The binder in this design run covered a patch of the EthD domain-containing protein from Cohaesibacter gelatinilyticus where strands, loops and a stretch of helix meet. The patch mixes hydrophobic side chains with a good number of acidic ones.

Target sequence: MSSAIFFHTSLDVKELEKRLKQIEAKHPELFEIYFQIDPPLASDRETKEVMLEQGFDFDTVSFFMADLRNEHDVAEQDGADMMKREFSDVEFIALFDNETIM

Starting binder, a 92-residue miniprotein: MVKLSEYNVVVEEVDDEIVIYIPASPYISTADDVVNVIRKIVGIYKGRPLRIIIPDFADIEDIKELVKDFFKEKGIKHAYLQKGDEVIRVVD

In silico complex, binder last:
């Protein structure tokens, strides 16, 4: 069973890295309790095609992946919702297994 | 040729197949590490034919057993694990 969430953004990789550091300082529980967060990646042609194939009209510029930390019995959706609020100023979409809107 | 993060995972397309090279490294040193990389690759390249080249420390049958149910769940039919000259199909 996969627990990876793909967080797609309209920020470039450098801007996303800066934002994630700010989020970690403000909400450390997202990194310590909810998720193990991978470093951001720039969205390539393949990633953009996967989004279009799933029917999302969203031109992803960068993304990061997160694994749910199951040892804390937390709701994965709650973590995703907190993350969405931290990106409310840009285009942002959270996809479970890169498939399902969360 | 595309790198998939700081793990130095290399991805290339050969014919219609996506070939993924998973190296041994300080970050990829256990079977669980290899499996986690494979799951992320599937998320990025779902629906594509996959050939996954695993590092020498990993037992190819162990990796197959760990990922086969996941591949079945995702409907992935064309997926091969490779270690050196040994190639096996993930889902029979």

On the target, the strands supplied Ala4, Phe6, Phe63 and Met65, along with the acidic Asp67 and Glu99. Loops added Leu41, Asp38, Asp44, Asp97 and Asn98, and the helix contributed Glu46.

At each step, a script made one or more replacements in the best design so far, here called the reference. All the structures and binding effects described were predicted by computation, and none was measured.

## Step 1: E6Y+K40Y+F70M

E6Y+K40Y+F70M, spread over the binder's first strand and its first and second helices, scored below the starting design. Two charged side chains became aromatic, and a phenylalanine became a flexible methionine. Neither design could be placed reliably on the target, so contacts could not explain the drop.

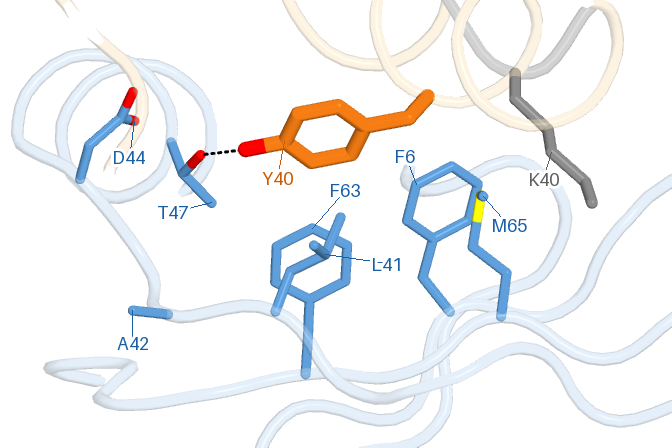
The K40Y replacement, with the old side chain in gray, the new one in orange and target residues, including Phe6, Phe63 and Met65, in blue. Only one of the repeated predictions is pictured each time, with dashes for its possible hydrogen bonds; the text follows the consensus of the predictions, so the two can differ.

## Step 2: Y7R

With Y7R, computed binding went down. A binder loop exchanged an aromatic ring for a positive charge, but that charge alone did not settle the binder into a definite position.

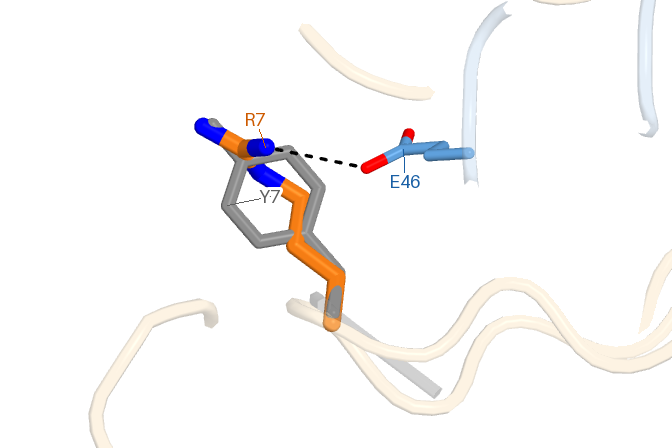
Y7R and target Glu46, with the old binder laid onto the new pose.

## Step 3: E6H+G43N+K74I

E6H+G43N+K74I also scored below the start. It removed an acid from the binder's first strand, added an amide to the first helix and took a positive charge off the second. The docking remained too uncertain to interpret.

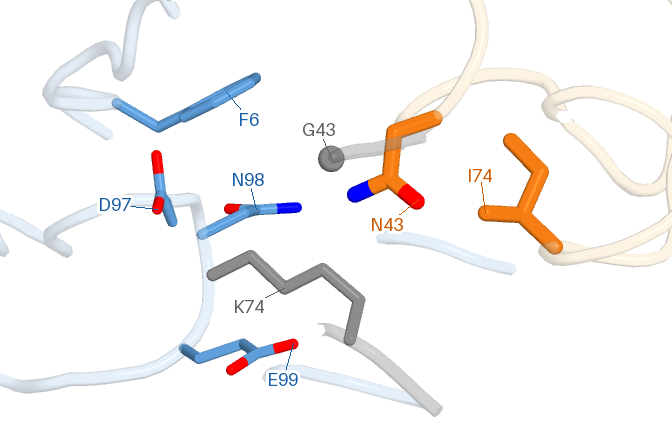
G43N and K74I, shown with target Phe6, Asp97, Asn98 and Glu99.

## Step 4: P49K

P49K lowered computed binding. A rigid proline in a binder loop gave way to lysine, again with no dependable arrangement of the complex. The starting design remained the reference.

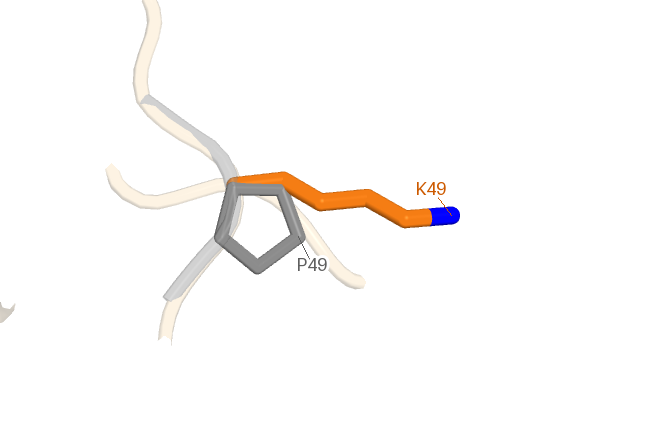
P49K, with the old binder laid onto the new pose and no target residue near enough to draw.

## Step 5: E6F

E6F scored far above the start and became the reference. The binder now had a well-defined position, with the new phenylalanine on its first strand resting against target Leu41 and Met65. Glutamate had probably been a poor match for this hydrophobic spot bordered by acids, whereas a neutral ring could bury surface without charge repulsion.

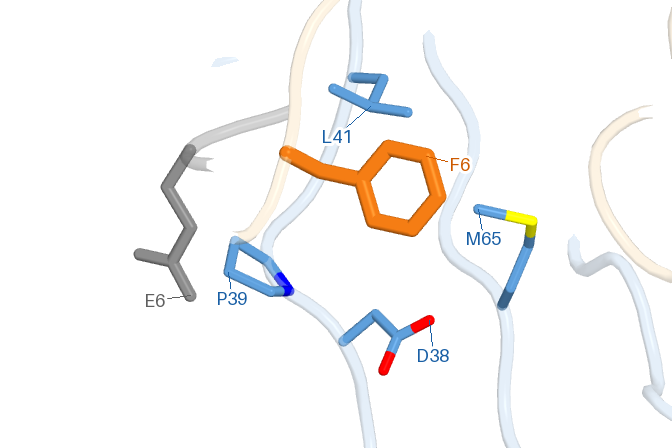
E6F among target Asp38, Pro39, Leu41 and Met65.

## Step 6: G43H

Computed binding went up with G43H, which was carried forward. The glycine, in the binder's first helix, had offered only a backbone hydrogen bond to target Asn98. Histidine kept that bond, lay against target Phe6 and Asp97, and hydrogen-bonded to the Asp97 backbone, apparently filling unused space.

Elsewhere, binder Lys3 gained a salt bridge with target Asp44, and binder Tyr45 came against the same residue, while binder Lys74 stopped packing against target Glu99.

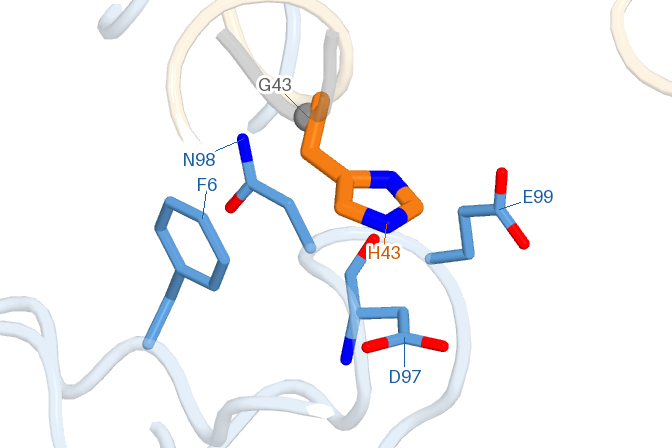
G43H beside target Phe6, Asp97, Asn98 and Glu99.

## Step 7: P23E

P23E scored about level with the reference and was not kept. Neither proline nor glutamate in this binder loop made lasting contact with the target, which probably explains the indifference.

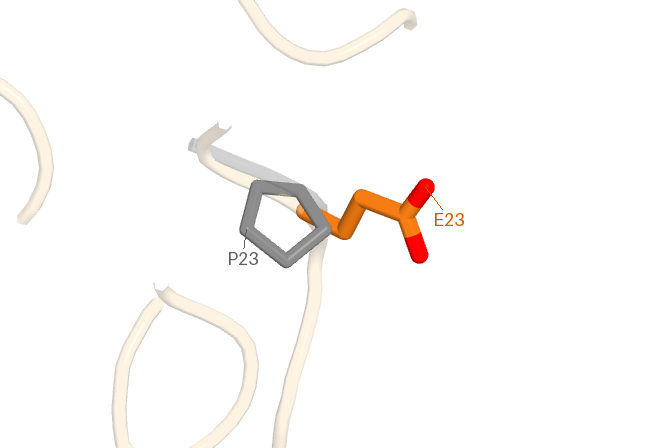
P23E, with no target residue close enough to be drawn.

## Step 8: F6Y+R39K+L66I

F6Y+R39K+L66I left computed binding essentially unchanged, so the reference stood. Tyrosine preserved the ring's contacts with target Leu41 and Met65 and also touched Asp38, which lost its hydrogen bond from binder Tyr7.

In the binder's first helix, Arg39 had leaned on target Met1, hydrogen-bonded to the Ser2 backbone and formed a salt bridge with Asp97; lysine only grazed Ser2. Binder position 66 stayed clear of the interface. Either ring seemed acceptable at position 6, though opposing effects could have cancelled.

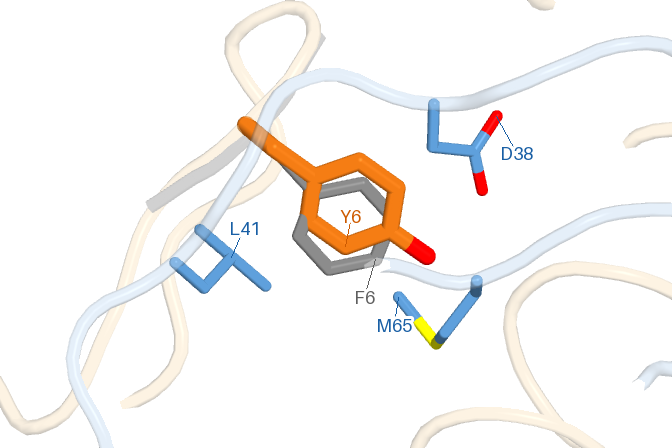
F6Y with target Asp38, Leu41 and Met65.

## Step 9: K46R

K46R made no appreciable difference to computed binding and was set aside. Lysine in this binder loop had paired with target Glu99, and arginine paired with Glu53 instead. One salt bridge was apparently worth about as much as the other.

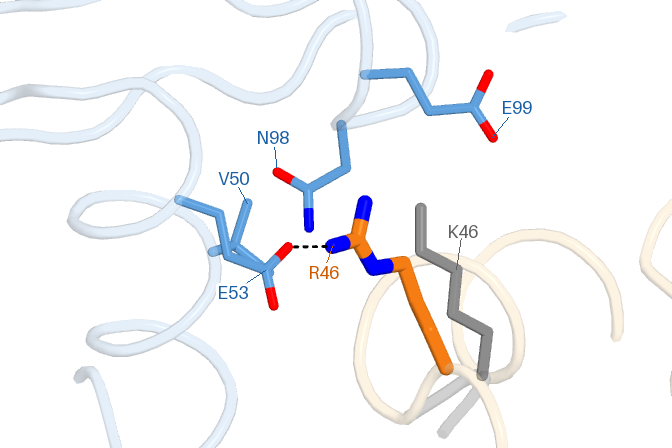
K46R near target Val50, Glu53, Asn98 and Glu99.

## Step 10: K40V

K40V sent computed binding sharply down. The lysine, in the binder's first helix, had used its whole length: the hydrocarbon stem lay against target Ala4 and Met65, and the charged tip bridged to Asp38 and Asp67. Valine is short and uncharged, and the binder adopted a different pose in which it met target Phe6 and Phe63. The lysine had likely anchored the original arrangement.

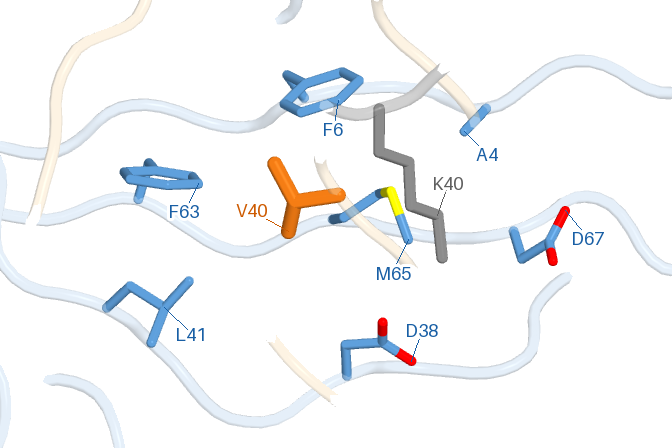
K40V with target residues including Ala4, Asp38, Met65 and Asp67.

## Step 11: F70M

On its own, F70M scored below the reference. Phe70 in the binder's second helix had rested on target Met1, whereas methionine found no steady partner. The lost contact may account for the decline, although removing a ring could also have loosened the binder's own packing.

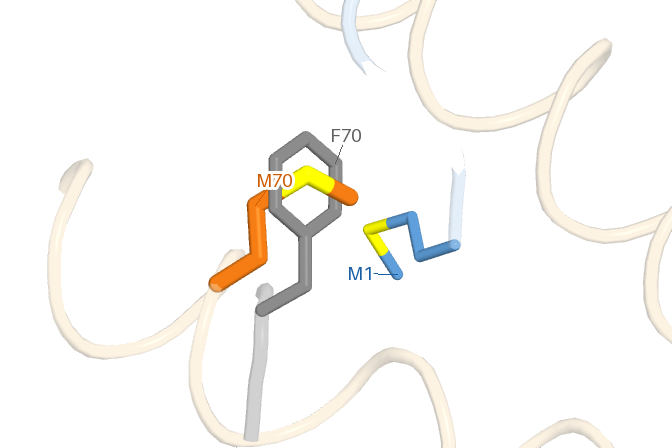
F70M and target Met1.

## Step 12: S5L

Computed binding fell with S5L. On the binder's first strand, serine had only brushed target Leu41, and leucine made fuller contact. However, binder Lys3 lost its salt bridge with target Glu46, and binder Tyr45 no longer packed against target Asp44. The local gain seems to have cost more elsewhere.

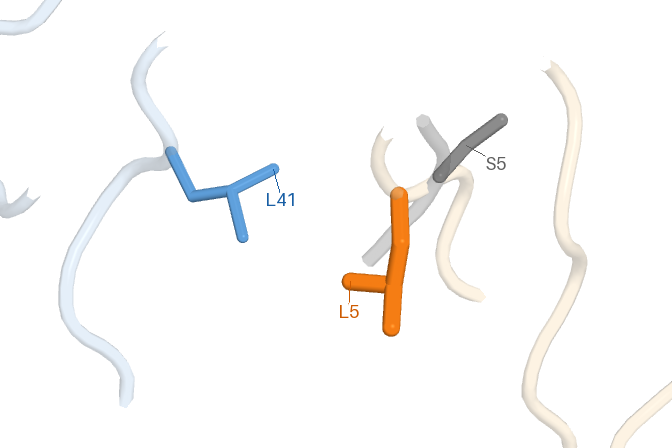
S5L next to target Leu41.

## Step 13: Y7R+N36M+R39L

Y7R+N36M+R39L scored far below the reference. Binder Tyr7 had hydrogen-bonded to target Asp38 and lain against it and Pro39. Arginine instead touched target Gln36 and formed salt bridges with Asp38 and Asp67.

Meanwhile, the binder's first helix lost polar links. Met36 contacted target Ser2 and Asp67 without asparagine's hydrogen bond to Asp67, and Leu39 retained only the contact with target Met1. Binder Phe6 also slipped off target Leu41. These losses plausibly outweighed the new salt bridges, but no single replacement could be blamed.

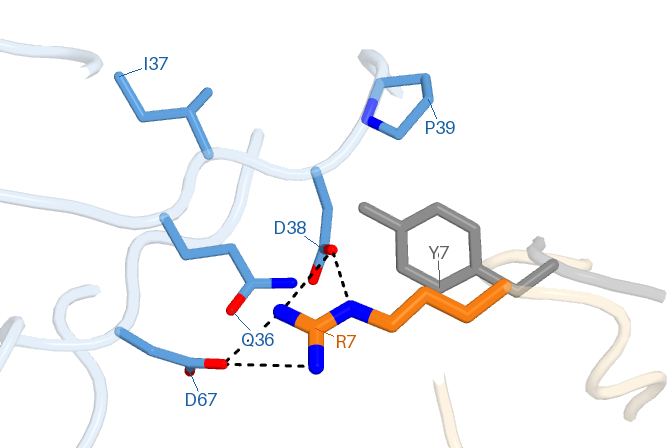
Y7R with target Gln36, Ile37, Asp38, Pro39 and Asp67.

## Step 14: V37D+R39K+H43L

V37D+R39K+H43L, all in the binder's first helix, brought computed binding down. Leucine kept histidine's packing against target Phe6 and Asp97 and the backbone bond to Asn98, but could not hydrogen-bond to the Asp97 backbone. Binder Lys39 again merely skimmed target Ser2. Position 37 had no steady target contact, though aspartate may have destabilized the helix.

Binder Ile44, Lys46 and Lys74 gained contacts, while Lys3 lost both its salt bridges and Tyr7 its hydrogen bond. The individual effects could not be separated.

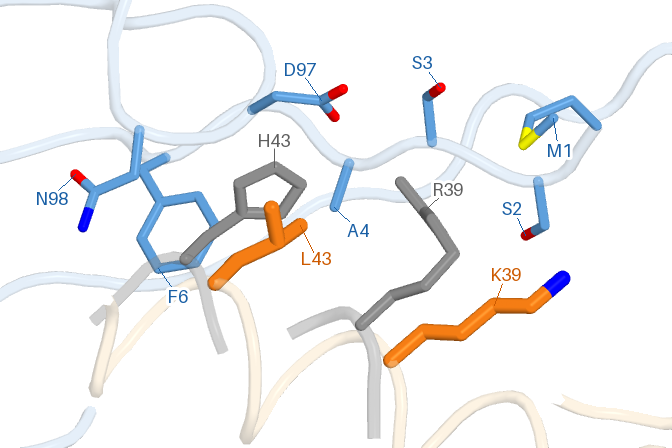
H43L and R39K with target residues including Met1, Ser2, Phe6, Asp97 and Asn98.

## Step 15: L4M+Y7R+I41M

L4M+Y7R+I41M scored above the reference and took its place. On the binder's first strand, Met4 settled against target Leu41 and Phe63, which leucine had scarcely reached. In the first helix, Met41 reached target Met65, where isoleucine had made no lasting contact. Binder Arg7 traded tyrosine's hydrogen bond to target Asp38 for a salt bridge and also bonded to the Ile37 backbone.

Binder Lys3 gained packing against target Asp44, as did binder Ile44 and Arg48 against target Glu46. The credit belonged to the combination, since Y7R had also appeared in two lower-scoring designs.

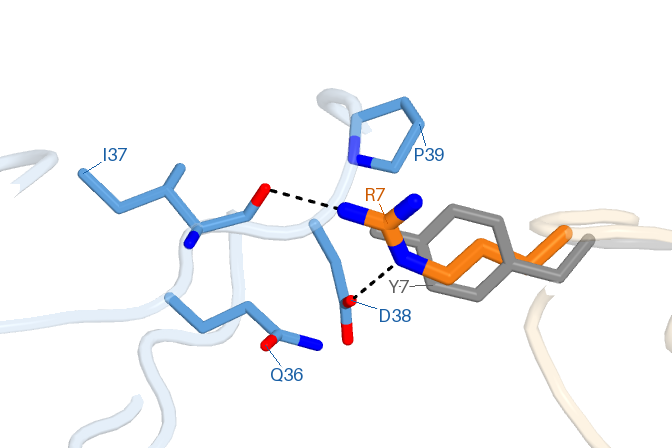
Y7R alongside target Gln36, Ile37, Asp38 and Pro39.

## Step 16: I44G

After I44G, computed binding dropped steeply. Isoleucine in the binder's first helix had nestled against target Phe6, Glu46 and Phe63, and without it the binder could no longer be placed with confidence. Glycine probably left a hole in the hydrophobic contact, and may also have weakened the helix.

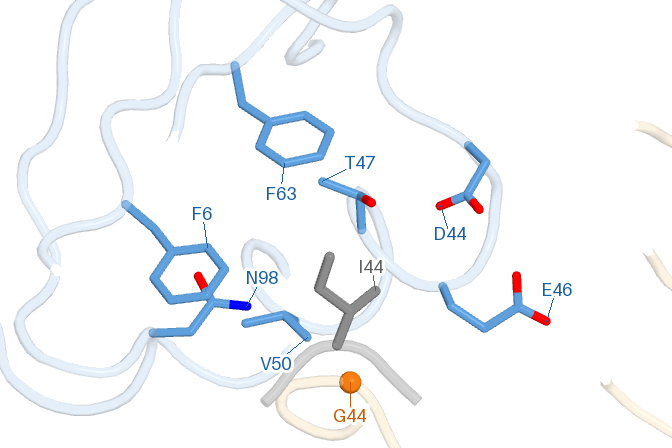
I44G laid onto the earlier design's pose, with target residues including Phe6, Glu46 and Phe63.

## What this target wants

The best design came from step 15. It carried L4M+E6F+Y7R+I41M+G43H, scored far above the start and had a confidently predicted interface.

Final sequence: MVKMSFRNVVVEEVDDEIVIYIPASPYISTADDVVNVIRKMVHIYKGRPLRIIIPDFADIEDIKELVKDFFKEKGIKHAYLQKGDEVIRVVD

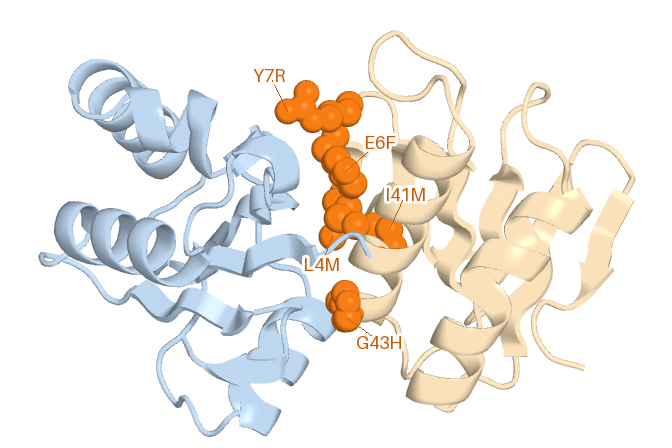
The whole final complex, with the target in pale blue, the binder in pale orange and side chains that differ from the start as orange spheres.

The predictions favored hydrophobic cover for target Phe6, Leu41, Phe63 and Met65. An aromatic ring at binder position 6 was the clearest gain, with phenylalanine effective alone and tyrosine apparently tolerated. Position 44 needed a substantial side chain such as isoleucine. Methionines at binder positions 4 and 41 extended the cover, though they were tested only in combination.

Around that center, the predictions favored positive charges and hydrogen-bond donors facing the target's acids. Binder Lys40 stood out for combining packing with salt bridges to target Asp38 and Asp67, and binder His43 similarly combined packing with a hydrogen bond. The binder's Lys3, Arg7, Asn36, Tyr45, Lys46, Arg48 and Lys74 completed the polar rim, although Arg48 also sat near the like charge of target Arg45.

The changes to avoid, by these predictions, were returning binder position 6 to glutamate, shrinking positions 40 or 44, and exchanging Phe70 for methionine. Combinations that made the first helix's polar contact residues hydrophobic also fared poorly, as did leucine at position 5. Added hydrophobic contact tended to help when the surrounding salt bridges and hydrogen bonds survived.